Editing a minibinder against a GntR family regulator

A valine sits on one helix of the target, a small hydrophobic side chain with an asparagine and two lysines for neighbors. The target is a GntR family transcriptional regulator from Ktedonobacterales, and the binder is a helical miniprotein of 63 residues. Every structure and binding outcome here is a computer prediction, not a measurement.

Target sequence: MAIWLQVDIQSSIPIYVQLVEQIQHALEAGTILPGETLPSVRELASELSIAPNTIVKAYKELQRMGFTESRERKGTIVLGHVQETRRAQQQEALLEQLGTAVHDASKLGVSAEALQAQFEQAVQQFYPEILQQEIKHEHHI

Starting binder: SYYARRFQRMLEEDNFDDFLYWLFENKDDEIDEFLASDDGDDSEASNRFLYEMYQEFLRELAQ

This is the structural model for those sequences.
């Protein structure tokens, strides 16, 4: 029942970061489910032969990210909104990429009007149900 | 090392999960400050930090 984890002590990536990334991937893949308990610090330190404080750091980071919660007498519990948090993070990253693309386009001399037209066309391509009724009315500025 | 042995004994206590709960609920800022410091990457300093927090947890239980 313990999640499968590996550490590379020779990597330049800190061990606690490796643990966070692997646990995060397991949560996103559904290998460990909401309401399940992560291994105890003692159990995991023994299994991986690593310092227990490294696991405390990893579990603190997972809780800060909103993936887990420490509960009295229950240990560290996987939270039910992990997929919602991941989707929100992905949405934020996509919107940041859009801002970067607009900035790069401006450096290449693309006009604001051309950017707006291209964005509108792209939205119509992927949101046709909403836009067919609302976009038909006047676009005059 | 001294603090590594002390931390290992903490792990074996029945109240360690209660300590983690208390730690994350009451010392969030202190942990973040410690992890941002140069000592946050040092295993002995981390063991010392956690041991000192555990002693504070025990003092609060005794009240």
């Amino acid at each position: 029942m313990a999640i499968w984890l590996q550490v590379d002590i020779q990597s330049s990536i800190p061990i606690y970061v490796q643990l966070v990334e692997q646990i995060q991937h397991a949560l996103e893949a559904g290998t460990i489910l909401p309401g399940e308990t992560l291994p105890s610090v003692r159990e995991l330190a023994s299994e991986l032969s690593i310092a227990p404080n490294t696991i405390v750091k990893a579990y603190k980071e997972l809780q800060r990210m909103g993936f887990t919660e420490s509960r009295e007498r229950k240990g560290t519990i996987v939270l039910g909104h992990v997929q919602e948090t991941r989707r929100a993070q992905q949405q934020e990253a996509l919107l940041e990429q859009l801002g970067t693309a607009v900035h790069d386009a401006s450096k290449l001399g693309v006009s604001a009007e051309a950017l707006q037209a291209q964005f509108e066309q792209a939205v119509q391509q992927f949101y046709p149900e909403i836009l067919q009724q609302e976009i038909k009315h006047e676009h005059h500025i | 090392s001294y603090y590594a042995r002390r931390f290992q004994r903490m792990l074996e206590e029945d109240n360690f999960d209660d300590f983690l709960y208390w730690l994350f609920e009451n010392k969030d800022d202190e942990i973040d400050e410690f992890l941002a410091s140069d000592d946050g990457d040092d295993s002995e300093a981390s063991n010392r930090f956690l041991y000192e927090m555990y002693q504070e947890f025990l003092r609060e239980l005794a009240q």

That valine is the target's Val56. The binder's first helix lies against target Val41, Arg42, Pro52 and Asn53, its second covers Val56 and Lys60 and reaches the stretch from Ser70 to Arg73, and its third gathers around Asn53. Each candidate is made by editing the best design so far.

The first candidate changes aspartate 18 to threonine in the second helix. The aspartate hydrogen-bonds to the backbone of target Arg73 but sits near the like-charged Glu72. Predicted binding is about the same, and the edit is left behind. Threonine rests against Glu72, so relief from repulsion may offset the lost bond.

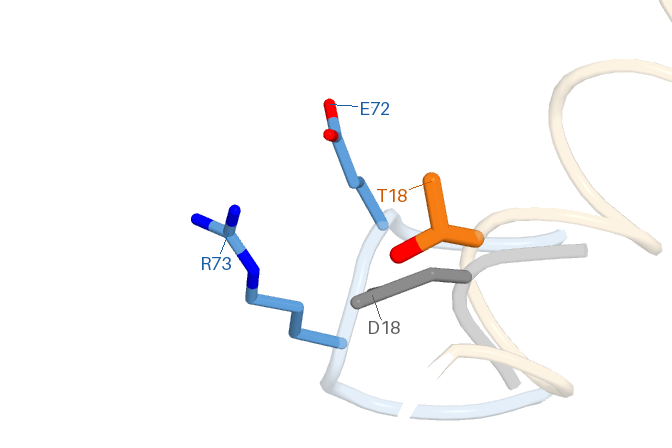
Aspartate 18 to threonine beside target Glu72 and Arg73, with the old side chain gray, the new one orange and target residues blue. These views use one predicted model apiece and draw its polar contacts as dashes; only those that persist from model to model count as bonds in the text.

Next come methionine 10 to alanine and leucine 11 to valine, in the first helix. The methionine has no steady target contact, while the leucine touches target Val41, Arg42 and Pro52. The pair is predicted to bind far better and becomes the best design so far. Valine keeps the same partners and alanine has none, while binder Phe7 gains target Val56 and binder Ser43 loses a backbone hydrogen bond to Asn53. Smaller side chains may let the helix settle closer, though neither edit can be credited alone.

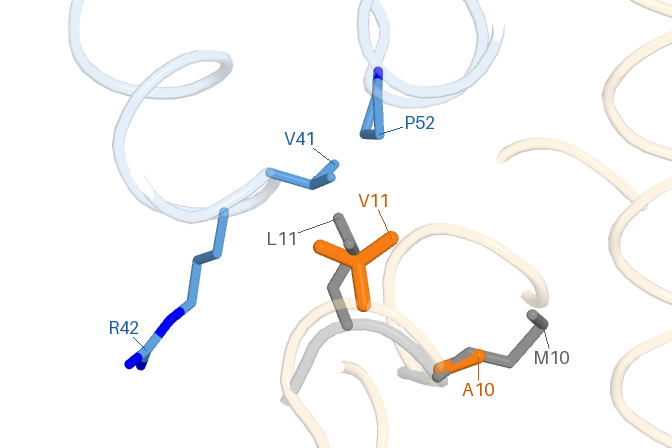
Leucine 11 to valine and methionine 10 to alanine, with target Val41, Arg42 and Pro52.

In the same helix, phenylalanine 7 to methionine is paired with glutamate 12 to histidine. The ring covers target Pro52, Asn53 and Val56, and the glutamate lies against Arg42. This candidate underperforms badly in silico and is dropped. No reliable bound arrangement emerges, and losing either the ring or the charge near the arginine could be why.

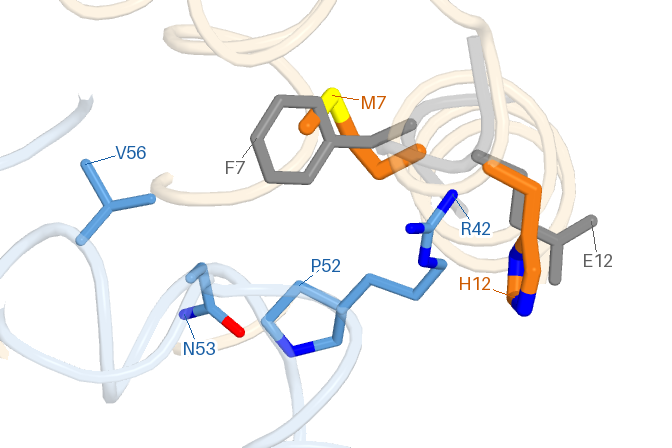
Phenylalanine 7 to methionine and glutamate 12 to histidine, with target Arg42, Pro52, Asn53 and Val56.

Phenylalanine 7 to asparagine replaces the same ring, alongside aspartate 18 to glutamate near target Glu72 and Arg73. The edits are expected to reduce affinity sharply. Glutamate forms a salt bridge with Arg73 but remains near Glu72, asparagine only grazes Pro52, and the binder's third helix loses contacts with target Asn53 and Lys57. The missing hydrophobic ring is a plausible cause, though it is not tested alone.

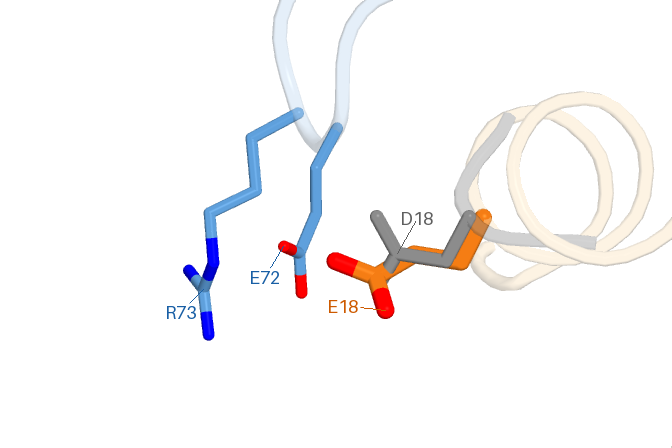
Aspartate 18 to glutamate, with target Glu72 and Arg73.

Leucine 35 to methionine alters a second-helix residue that leans on target Lys57. It is predicted to stabilize the complex and is carried forward. Methionine keeps Lys57 and also touches target Tyr16, probably because its longer, flexible chain can reach the aromatic ring.

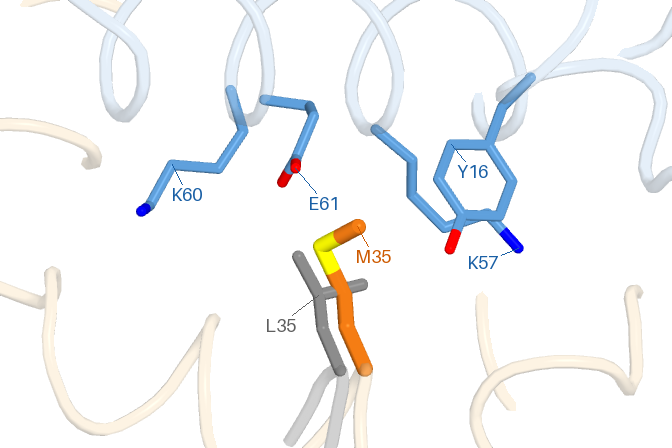
Leucine 35 to methionine, with target Tyr16, Lys57, Lys60 and Glu61.

Another candidate combines isoleucine 31 to phenylalanine with aspartate 41 to histidine. The isoleucine, in the second helix, touches target Lys60, and the aspartate sits in a loop with no lasting target contact. Computed binding hardly moves, so neither is kept. The ring adds target Val56 and Lys57 while histidine stays unengaged, so more contact need not mean a better design.

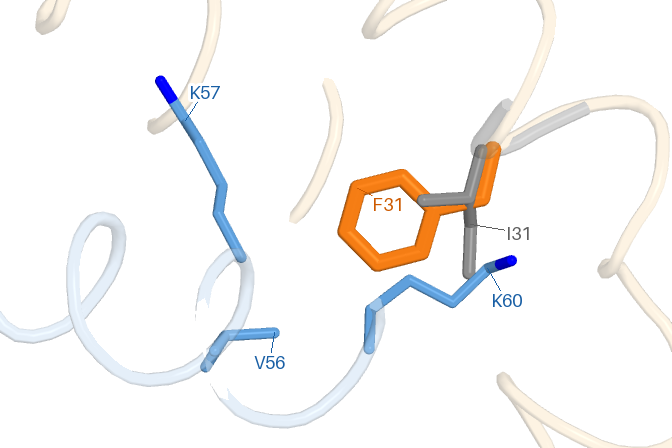
Isoleucine 31 to phenylalanine, with target Val56, Lys57 and Lys60.

Leucine 20 to serine and phenylalanine 24 to asparagine both fall in the second helix. Both original residues touch target Val56, and the ring also meets Tyr59, Lys60, Gln63 and Ser70. The combination is computed to be highly unfavorable. The binder cannot be placed with confidence, perhaps because small polar groups cover this patch poorly.

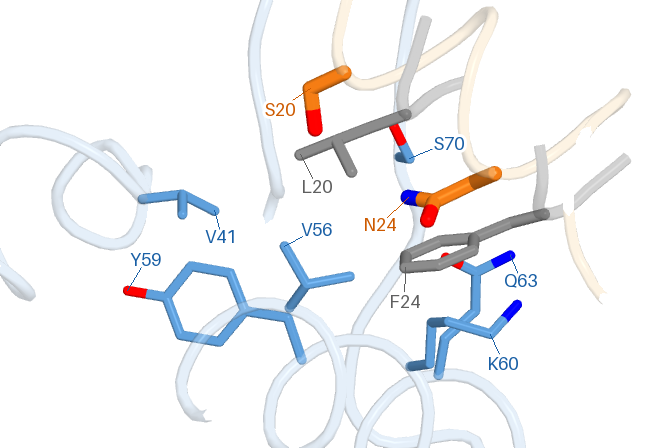
Leucine 20 to serine and phenylalanine 24 to asparagine, with target Val41, Val56, Tyr59, Lys60, Gln63 and Ser70.

Phenylalanine 24 to proline edits that broadly contacting ring alone. The candidate is predicted to bind far worse. Proline retains only target Gln63, and binder Tyr21 loses its hydrogen bond to target Ser70. Besides offering less surface, proline lacks a backbone amide hydrogen and may distort the helix.

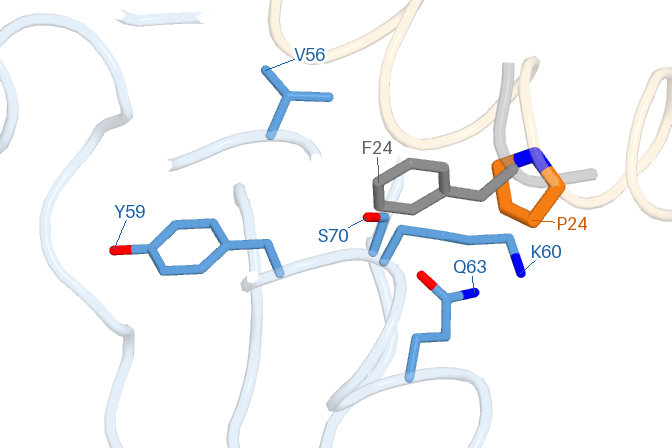
Phenylalanine 24 to proline, with target Val56, Tyr59, Lys60, Gln63 and Ser70.

One turn away is tyrosine 21 to histidine. The tyrosine lies along target Arg71 and Glu72, and its backbone hydrogen-bonds to Ser70. The edit is neutral in silico and is not adopted. Histidine keeps those neighbors and bonds to the backbone of Ser70, suggesting that a smaller ring can do the same job.

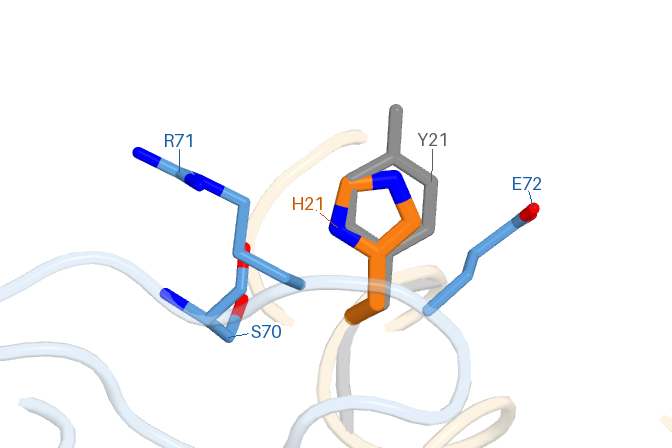
Tyrosine 21 to histidine, with target Ser70, Arg71 and Glu72.

In the third helix, leucine 50 to tryptophan changes a residue nestled against target Asn53 and Val56. It is predicted to destabilize the complex greatly. Tryptophan still touches both, but binder Phe24 loses target Val56 and Ser70, and binder Met35 loses Tyr16. The bulky ring seems to push other parts of the interface apart.

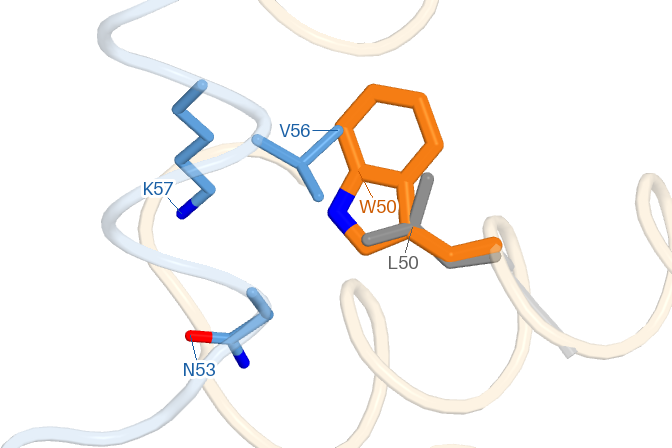
Leucine 50 to tryptophan, with target Asn53, Val56 and Lys57.

Leucine 50 to glutamate then comes with glutamine 8 to isoleucine, at a first-helix position that just brushes target Pro52. Expected affinity falls steeply. No dependable complex is found, and a charge beside target Val56 is a likely culprit, though the other edit may contribute.

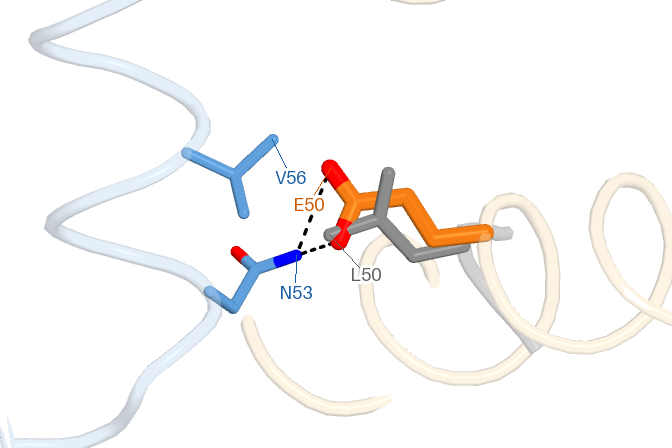
Leucine 50 to glutamate, with target Asn53 and Val56.

Leucine 50 to methionine is joined by aspartate 32 to serine, where the second helix forms a salt bridge with target Lys60. This candidate underperforms by a wide margin in silico. Serine scarcely reaches Lys60, methionine keeps Val56 but not Asn53, and binder Ser43 loses its hydrogen bond to Asn53. The cost could lie in the lost charge pair, the altered fit or both.

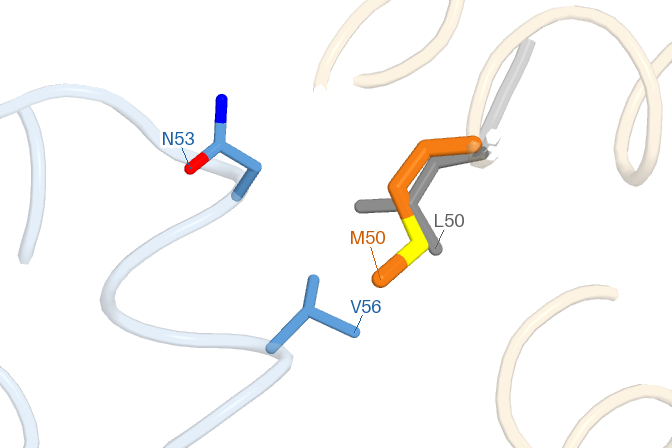
Leucine 50 to methionine, with target Asn53 and Val56.

Phenylalanine 24 to methionine returns to the ring lying between target Val56 and Ser70. The result is predicted to bind worse. Methionine holds Lys60, Gln63 and Ser70 but lets go of Val56 and Tyr59, which suggests that the ring's shape matters as well as its hydrophobicity.

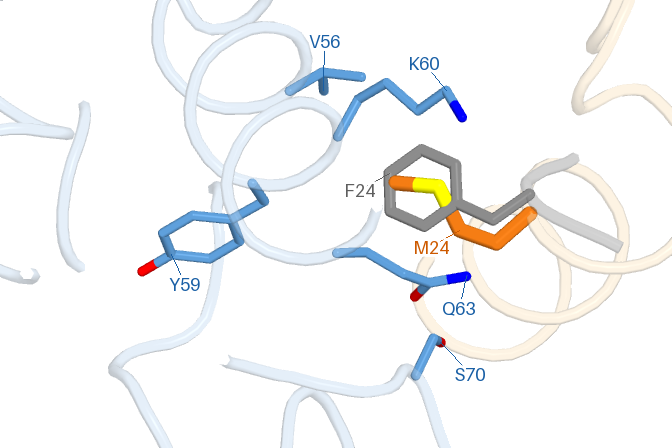
Phenylalanine 24 to methionine, with target Val56, Tyr59, Lys60, Gln63 and Ser70.

Isoleucine 31 to phenylalanine, beside target Lys60, now appears by itself. Predicted affinity is essentially unchanged, and isoleucine stays. The ring again adds Val56 and Lys57, and the contacts do not explain why this brings no gain.

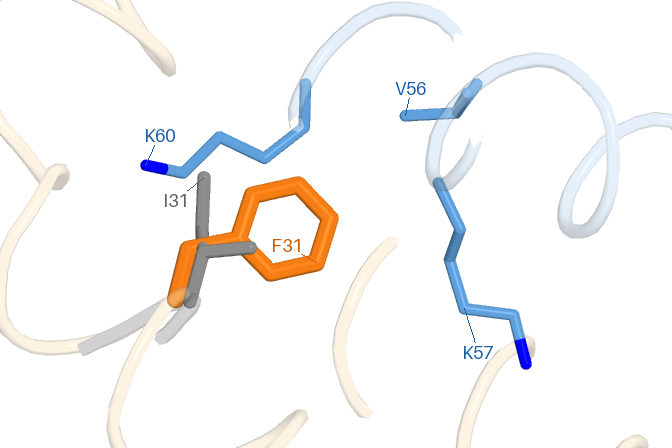
Isoleucine 31 to phenylalanine, with target Val56, Lys57 and Lys60.

Serine 46 to aspartate edits a third-helix residue that touches target Asn53 and hydrogen-bonds to Lys57. The candidate comes out about level in silico and is set aside. Aspartate makes a salt bridge with Lys57, binder Asp32 switches from target Lys60 to Arg64, and binder Phe34 gains contacts while Phe24 and Met35 lose some. These shifts may cancel.

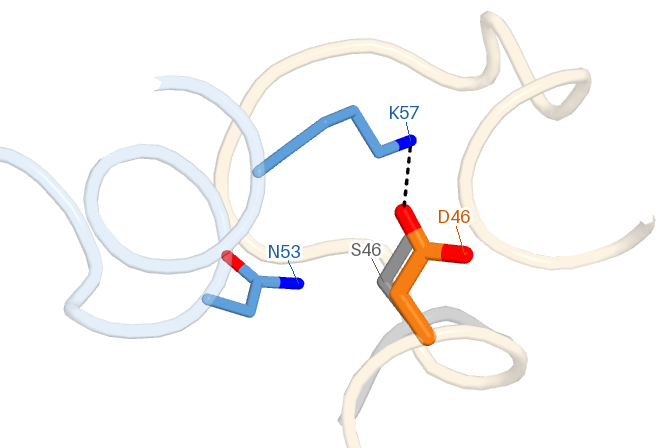
Serine 46 to aspartate, with target Asn53 and Lys57.

Phenylalanine 7 to methionine and phenylalanine 24 to serine together replace the rings that meet target Val56. The pair is computed to be strongly unfavorable. There is no trustworthy bound structure to inspect, but the result fits a need for aromatic cover here.

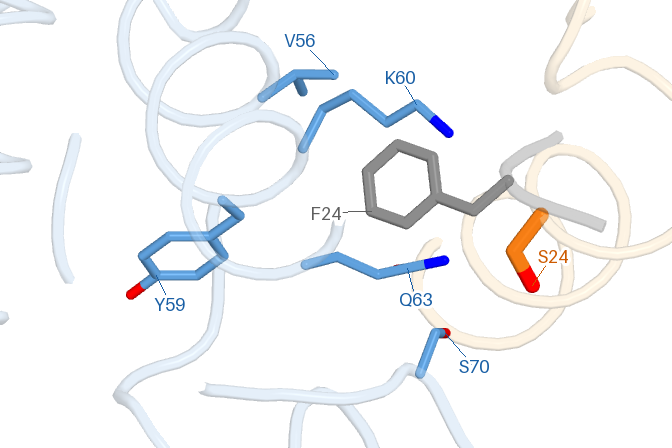
Phenylalanine 24 to serine, with target Val56, Tyr59, Lys60, Gln63 and Ser70.

Phenylalanine 24 to glutamate comes with aspartate 28 to glutamine, changing the ring over target Val56 and a salt bridge to Lys60 one turn along. The edits are expected to reduce affinity. Glutamate leaves Val56 and Tyr59 and hydrogen-bonds to target Ser70, near the like-charged Glu69. Glutamine only skims Gln63, and binder Asp32 also loses its bridge to Lys60. The new hydrogen bonds may repay part of the loss.

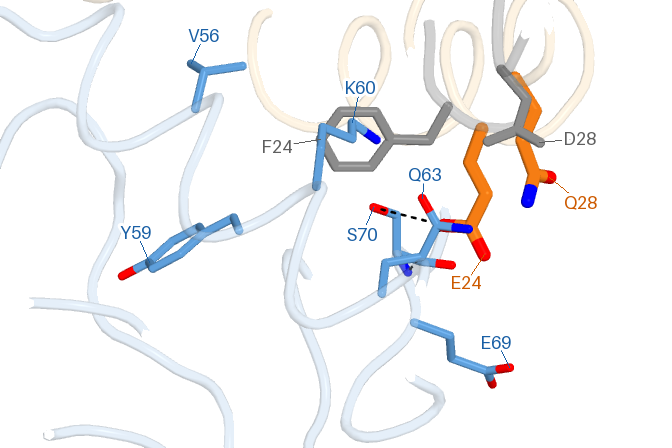
Phenylalanine 24 to glutamate and aspartate 28 to glutamine, with target Val56, Tyr59, Lys60, Gln63, Glu69 and Ser70.

Isoleucine 31 to valine shortens a side chain resting on target Lys60. Modelled binding stays much the same, and the edit is not kept. Valine still reaches the lysine, though binder Phe24 slips off target Ser70, so size at position 31 appears to matter little.

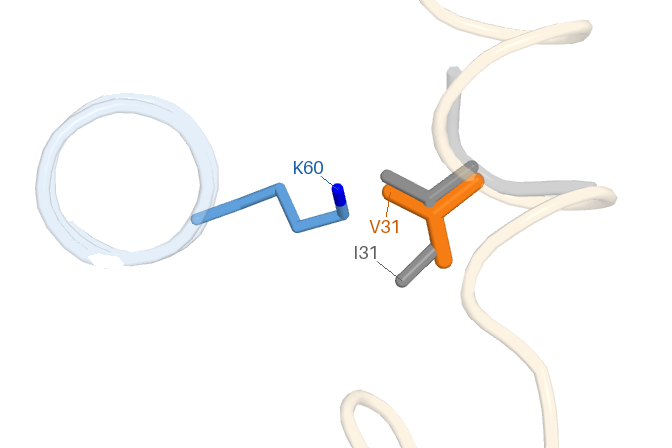
Isoleucine 31 to valine, with target Lys60.

The best design overall carries methionine 10 to alanine, leucine 11 to valine and leucine 35 to methionine. It is predicted to bind far better than the start, with a confidently modelled interface.

Final binder: SYYARRFQRAVEEDNFDDFLYWLFENKDDEIDEFMASDDGDDSEASNRFLYEMYQEFLRELAQ

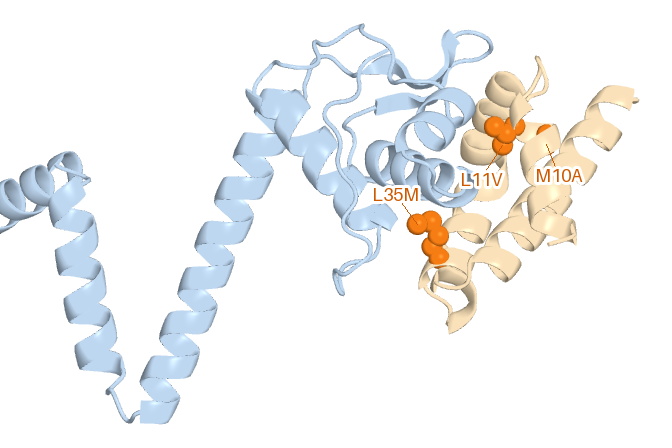
The final complex, with the target pale blue, the binder pale orange and the side chains that differ from the start as orange spheres.

For this target, the predictions favor a fitted hydrophobic cluster around its Val56, made of the binder's aromatic Phe7 and Phe24 and its Leu20 and Leu50. The evidence is most direct at positions 24 and 50, since 7 and 20 are only edited in pairs. They also favor the small Ala10 and Val11 together in the first helix, and a flexible Met35 reaching target Tyr16. Around this core, binder Asp28 and Asp32 pair with target Lys60, and binder Ser43 and Asn47 hydrogen-bond to target Asn53. Binder positions 18, 21, 31 and 46 accept some substitution without gain. The predictions argue against giving up either phenylalanine ring, putting proline at position 24, or placing a bulky ring at position 50 and, less certainly, against adding charge beside target Val56 or removing the acids that face its Lys60.